# Designing a minibinder against Buchnera aphidicola (d)CMP kinase

The target is (d)CMP kinase from Buchnera aphidicola.

Target sequence: MNIVPVITIDGLSSTGKSSLCKIISKKLNWNVLYSGIFYRILAYIYININKNIFDKKIFSYFMDFEIKSSCNEQSIQVIFQEIEIYKKLLLPEISILASKLSQFYFVRKSLLDIQKSFRKDPGLVADGRDMGTILFPDAYIKFFLYSDIKKRSLHRMIQLQEQGVNVNLKTVINEVKKRDYRDLHRIYSPVIPAKNAILIDVTSMTLKEVVNFSIKKIKNLF

Starting binder sequence: MKKVELTKEEIELFEKAIKIAEKQGEYEFADYYEKLIKGESEEAQQDYEPLKEFSKYIIELDQ

Predicted starting complex, target first:
Amino acid sequence: MNIVPVITIDGLSSTGKSSLCKIISKKLNWNVLYSGIFYRILAYIYININKNIFDKKIFSYFMDFEIKSSCNEQSIQVIFQEIEIYKKLLLPEISILASKLSQFYFVRKSLLDIQKSFRKDPGLVADGRDMGTILFPDAYIKFFLYSDIKKRSLHRMIQLQEQGVNVNLKTVINEVKKRDYRDLHRIYSPVIPAKNAILIDVTSMTLKEVVNFSIKKIKNLF
Amino acid sequence: MKKVELTKEEIELFEKAIKIAEKQGEYEFADYYEKLIKGESEEAQQDYEPLKEFSKYIIELDQ
Repeated sequence: MNIVPVITIDGLSSTGKSSLCKIISKKLNWNVLYSGIFYRILAYIYININKNIFDKKIFSYFMDFEIKSSCNEQSIQVIFQEIEIYKKLLLPEISILASKLSQFYFVRKSLLDIQKSFRKDPGLVADGRDMGTILFPDAYIKFFLYSDIKKRSLHRMIQLQEQGVNVNLKTVINEVKKRDYRDLHRIYSPVIPAKNAILIDVTSMTLKEVVNFSIKKIKNLF
Repeated sequence: MKKVELTKEEIELFEKAIKIAEKQGEYEFADYYEKLIKGESEEAQQDYEPLKEFSKYIIELDQ
């Protein structure tokens, strides 16, 4: 029996999962997994290093990347060749390709063990799309965040603007719709709430309100 | 999982994408495509839609 507790936070893109994950992991002093980072790293490898993504040996390149995501860090860091590249991983070209690659069964299958390896004492808070359904079905608490597409698109647009990318809302909505389609319709690991997930509609909630609600649910299950 | 019936347009799309991938040394892609066509792999059949989308992506990138 695995005794390391897990809290999962699933949902579609730009629902605030990573912000909630970061805050909960810090409050609990637990490890953190941002599962989407692996697909973004694979996209980075494809664009900058090696186009042969269907050869299983491409996954050995992940050993050249250091992911720093402990609860004591203010933000996730990804180090490649002594350079921090996390913000590059959020840019549109990487984001689009990562979304396309995440649909492949063999990609998702190849990344299972590395994601599972983040489950270490004293516990794990895992953000993603299939954390509570596929990766950690025995998670202690499972959250599923959802929001309307316009709010999610606005969050994404602000994120891109902070990275210096000039975009308009219509363009961002279109890309969010395409990503949603891929997430909802892939055969392996579609984005659906786990049977016992706590559903949170964050459309009209502030981050503080979402955090307070989530912490209350966590304390009620102690 | 049911065998996917490919249109002539889909076959042409996949053939173009495979030639580009082979120039890049992606021989595992060609094998995966053959298994999809022959119906020899449930895994490849699960990836029919992403293979089609990725084919369009690599063709656009090559231009």

All structures and binding outcomes here are computed predictions, and none comes from an experiment.

## Helix 3, facing target F104, Y105 and Y46

The first candidate mutates P to I at binder position 50, and its predicted interaction loses a great deal of strength against the starting design. The proline rests against target Q103 and F104, while the isoleucine variant cannot be placed reliably on the target. A larger, branched side chain may not fit this spot.

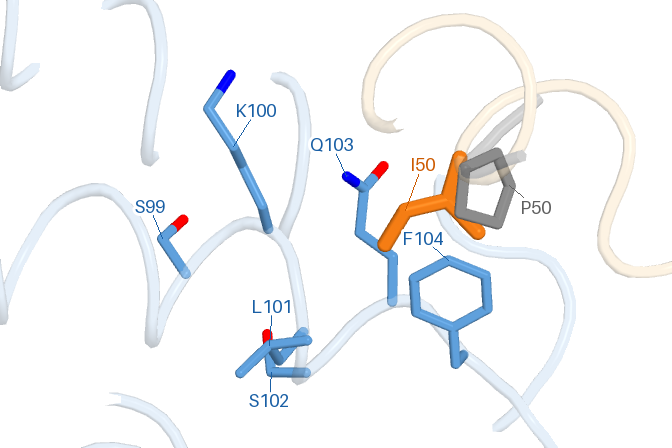
P to I at position 50, overlaid on the earlier pose, with the old side chain gray, the new one orange and target residues, including Q103 and F104, blue. Throughout, dashed lines are the polar contacts of just the one model drawn; the text follows the consensus of the predictions, so the two can differ.

Mutating Q to K at binder position 46 produces tighter predicted binding. Both residues lie against target Y105, and elsewhere the backbone of binder F29 gains a hydrogen bond to target N52. Lysine's long, positively charged side chain may suit the aromatic ring better. This candidate becomes the working design.

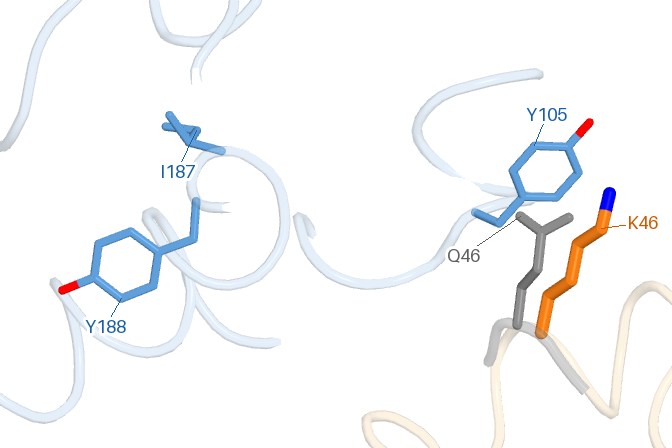
Q to K at position 46, beside target Y105, I187 and Y188.

The effect of I to A at binder position 58 is unfavorable for predicted binding. Isoleucine only grazes target Y46, and alanine has no lasting contact with the target. That light touch may matter, or the larger side chain may support its neighbors in the binder. I58 stays.

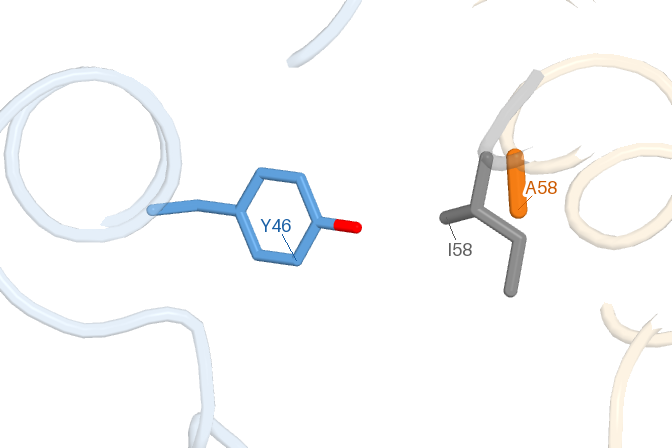
I to A at position 58, near target Y46.

When Y to R is introduced at binder position 57, the modelled complex is far weaker. The tyrosine nestles among target Y46, L97 and K100, and the arginine variant has no dependable docking arrangement. The likely cost is removing a ring from a largely nonpolar patch while bringing positive charge near target K100.

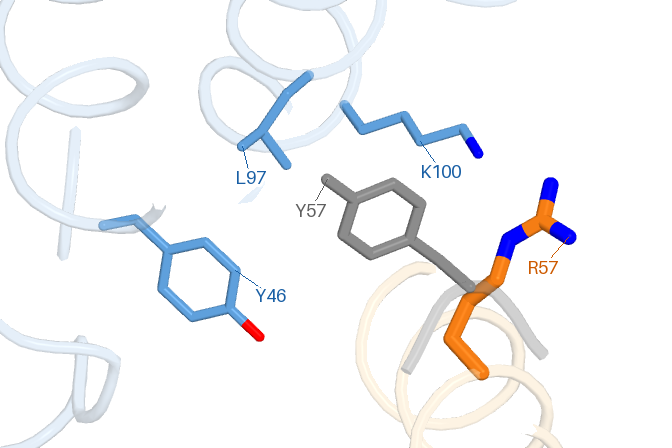
Y to R at position 57, with target Y46, L97 and K100.

## The margins near target N52 and E93

With Y to D at binder position 27, the computed interaction loses much of the working design's strength. This helix 2 tyrosine only brushes target N52, yet the variant's placement becomes uncertain. Target contacts do not explain so large a loss, and the ring may instead help organize the binder.

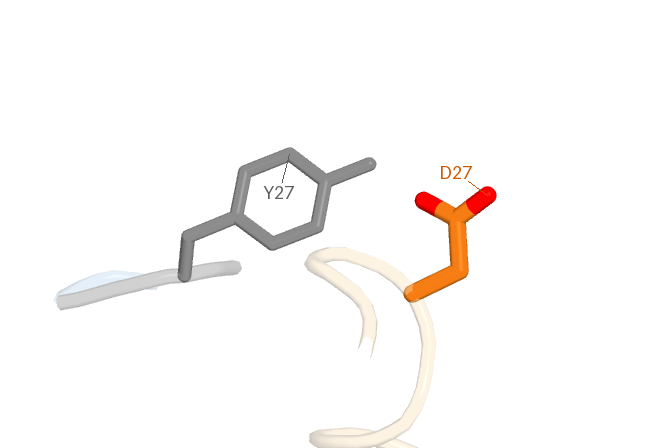
Y to D at position 27, overlaid on the earlier pose, with no target residue close enough to draw.

What L to Y at binder position 61 produces is weaker predicted binding. Leucine has no stable partner on the target, whereas tyrosine forms a hydrogen bond to target E93. Meanwhile, the backbone bond from binder F29 to target N52 disappears, so the new contact may come at the expense of fit elsewhere. L61 is retained.

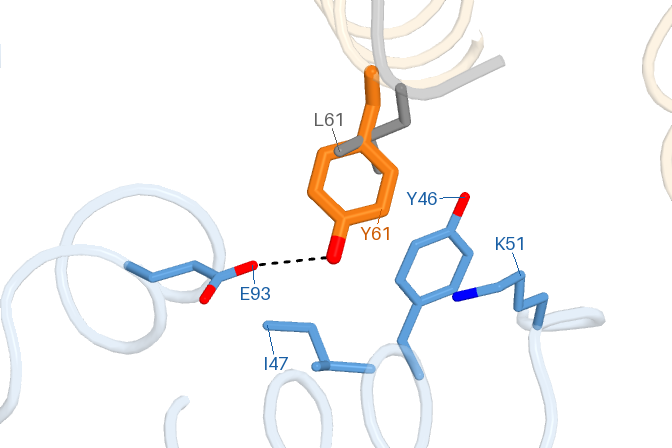
L to Y at position 61, with target Y46, I47, K51 and E93.

## Helix 3 along target K100 to K109

For E to P at binder position 53, the predicted effect on binding is strongly unfavorable. The glutamate lies against target K100 and forms salt bridges with it and with target R182. Proline leaves no convincing bound arrangement, plausibly because it removes that charge pairing. It may also distort the helix.

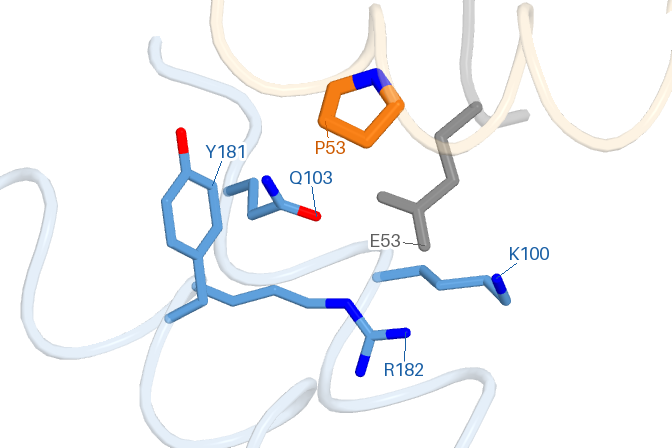
E to P at position 53, overlaid on the earlier pose near target K100, Q103 and R182.

When D to R is introduced at binder position 47, the complex is predicted to be much weaker. The aspartate sits against target F104 and Y105 and hydrogen-bonds to the backbone of Y105. The variant cannot be positioned reliably. A short carboxylate is well suited to accepting a backbone hydrogen bond, a role that the long, hydrogen-donating arginine probably cannot fill.

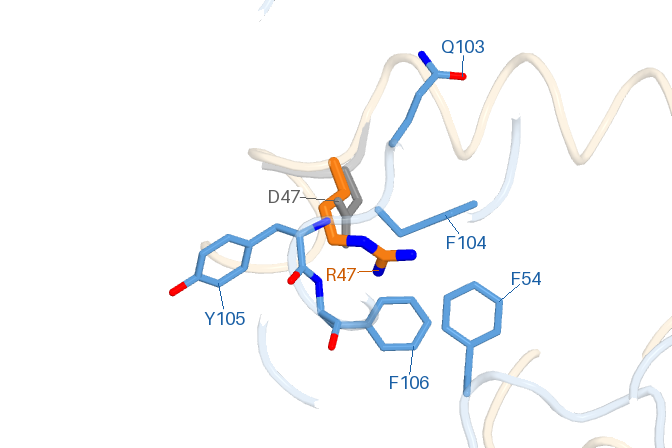
D to R at position 47, overlaid on the earlier pose near target F104, Y105 and F106.

The candidate with P to N at binder position 50 loses considerable predicted strength against the working design. Proline's contact with target Q103 and F104 again gives way to an uncertain placement. Since polar asparagine and nonpolar isoleucine both fare badly, the preference seems to be for proline's compact ring or its effect on the backbone.

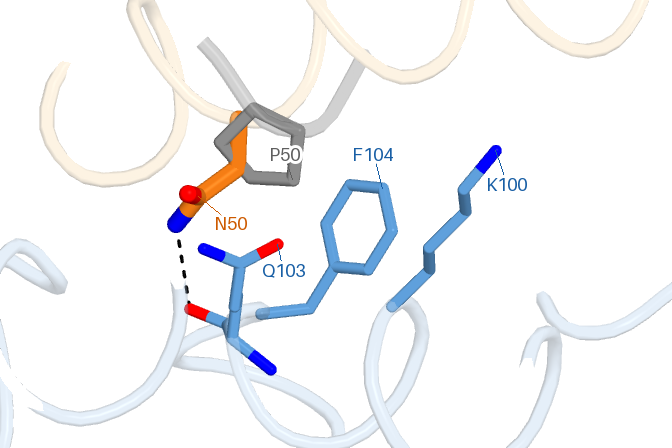
P to N at position 50, with target K100, Q103 and F104.

Changing E to W at binder position 43 yields weaker computed binding. Tryptophan keeps the glutamate's contacts with target Y105 and F106 and also reaches target K109, but binder F54 loses touch with target L97. The bulky ring may shift how helix 3 sits, and an acid may be a better neighbor for the target lysine.

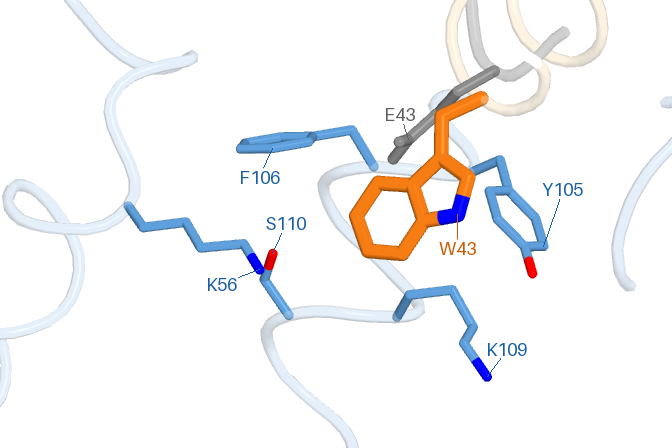
E to W at position 43, with target Y105, F106 and K109.

The effect of E to R at binder position 53 is highly unfavorable for modelled binding. Where glutamate pairs with target K100 and R182, arginine would bring like charges together, and no trustworthy complex emerges. Arginine is generally comfortable in helices, so the loss it shares with proline points to the missing negative charge.

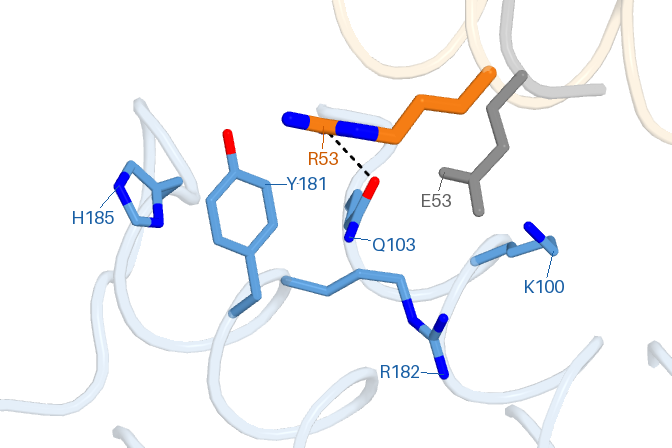
E to R at position 53, with target K100, Q103 and R182.

## The binder's body behind the interface

When I to L is introduced at binder position 11, the predicted complex is about as tight as before. Neither side chain at this helix 1 site makes persistent contact with the target. Hydrogen bonds from binder E26 and F29 to target N52 drop out without an evident cost. The working design keeps I11.

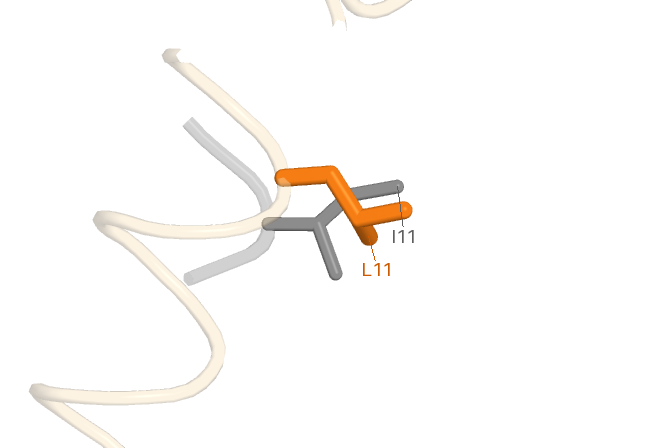
I to L at position 11, with no target residue within drawing range.

With Y to D at binder position 33, the expected interaction falls far below that of the working design. This helix 2 tyrosine has no regular contact with the target, yet the variant lacks a well-defined binding mode. The contacts offer no explanation, though replacing a large ring with a small acid could unsettle the binder's fold.

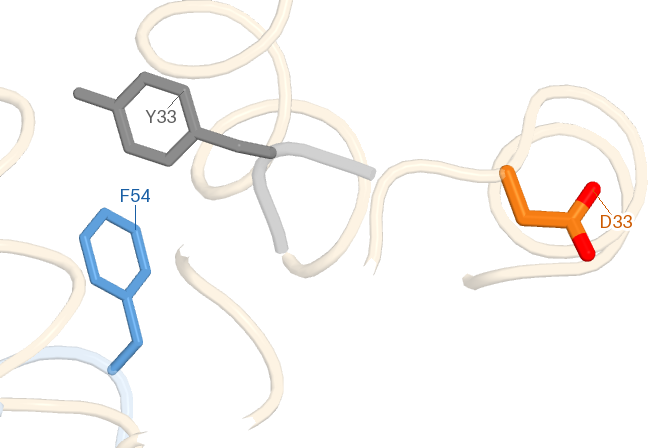
Y to D at position 33, overlaid on the earlier pose near target F54.

## The contact with target Y105

What K to V at binder position 46 produces is far weaker predicted binding. Lysine lies along target Y105, while the valine variant has no secure placement. Glutamine and lysine both reach that ring, so valine may be too short, and its branching also suits a helix less well. K46 stays.

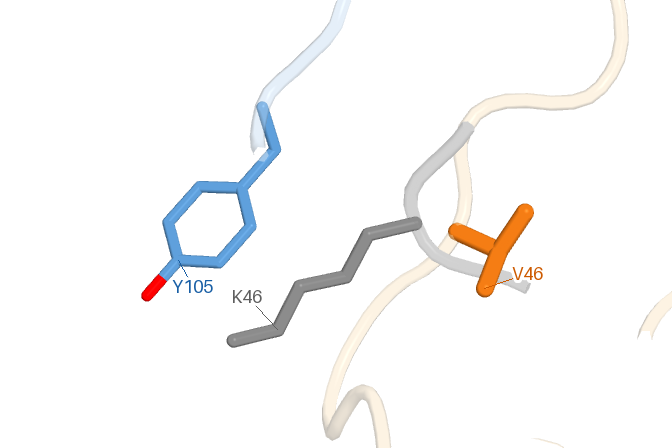
K to V at position 46, overlaid on the earlier pose beside target Y105.

## The target loop from K51 to D55

For E to H at binder position 26, the computed effect on binding is favorable. Both residues, in the loop before helix 2, touch target K51 and N52, though histidine gives up glutamate's hydrogen bond to the N52 backbone. Binder F29 also loses its bond to target N52, while binder E28 gains one and binder F54 meets target F54. The benefit may come from this resettling of the interface. H26 joins K46 in the working design.

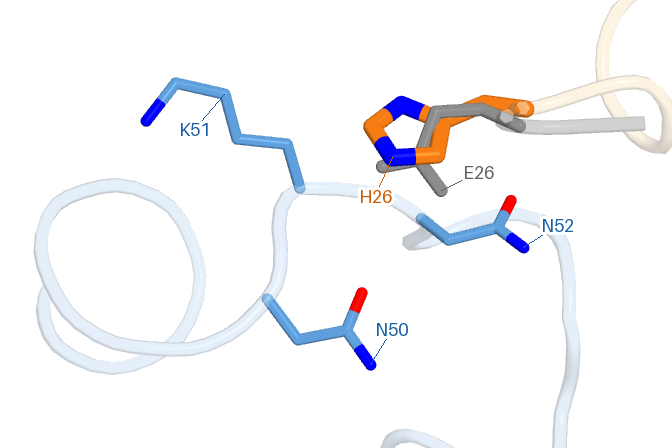
E to H at position 26, with target N50, K51 and N52.

When E to S is introduced at binder position 28, the modelled complex is tighter. The glutamate, early in helix 2, hydrogen-bonds to target N52 and touches target F54, but sits against the like charge of target D55. Serine still touches target F54, bonds to target N52 through its own backbone, and adds hydrogen bonds to the backbone of target I53 and F54.

Nearby, binder Q24 meets target K51 and the backbone of binder G25 bonds to target N52. Binder H26 trades contact with target N52 for target Y46, which binder Y57 no longer touches. A small, neutral side chain probably relieves repulsion and lets the binder approach the loop more closely. S28 is carried forward.

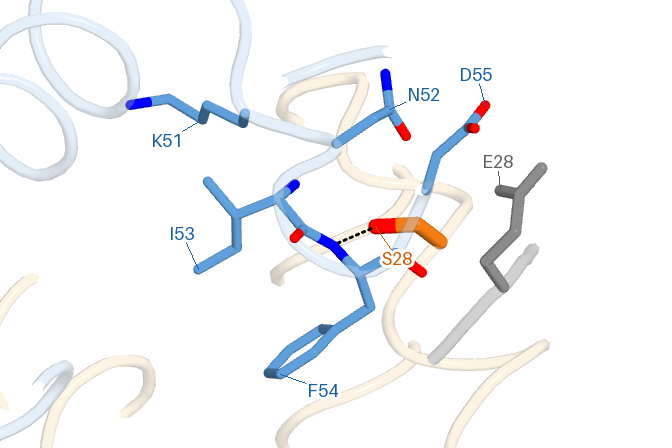
E to S at position 28, with target N52, I53, F54 and D55.

## The interface as a whole

The best design combines Q to K at position 46, E to H at position 26 and E to S at position 28. It is predicted to bind far better than the start, and its interface is modelled with confidence.

Final binder sequence: MKKVELTKEEIELFEKAIKIAEKQGHYSFADYYEKLIKGESEEAQKDYEPLKEFSKYIIELDQ

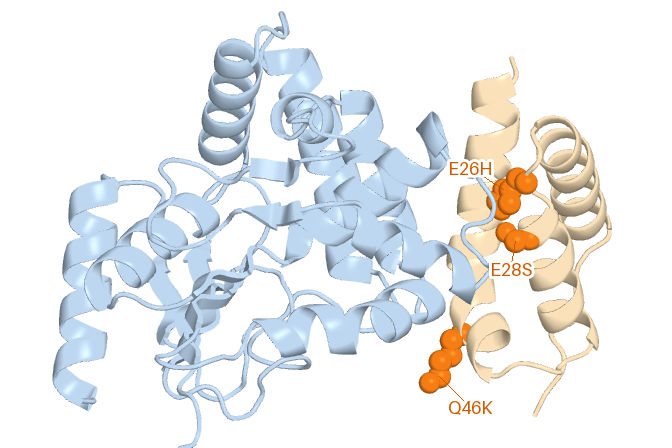
The whole final complex, with the target pale blue, the binder pale orange and the side chains that differ from the start as orange spheres.

The predictions favor a binder whose helix 3 matches the target in both shape and charge. They prefer a short acid at position 47 to bond with the backbone of target Y105 and F106, proline at 50 against target Q103 and F104, and an acid at 53 to pair with target K100 and R182. They also favor a long lysine at 46 beside target Y105 and an aromatic ring at 57 against target L97 and K100. Binder E43 forms a salt bridge with target K109 in the final model. Binder Y32, L51 and F54 cover a nonpolar patch that includes target F54, F104 and F106, although no candidate tests them.

Along the target loop from K51 to D55, the predictions favor histidine at binder position 26 and a small, neutral hydrogen-bonding residue at 28. They disfavor like charges facing target D55, K100 or R182, large rings at binder positions 43 and 61, and shorter side chains at 46 and 58. They also weigh against replacing binder Y27 or Y33 with aspartate, however little those rings touch the target.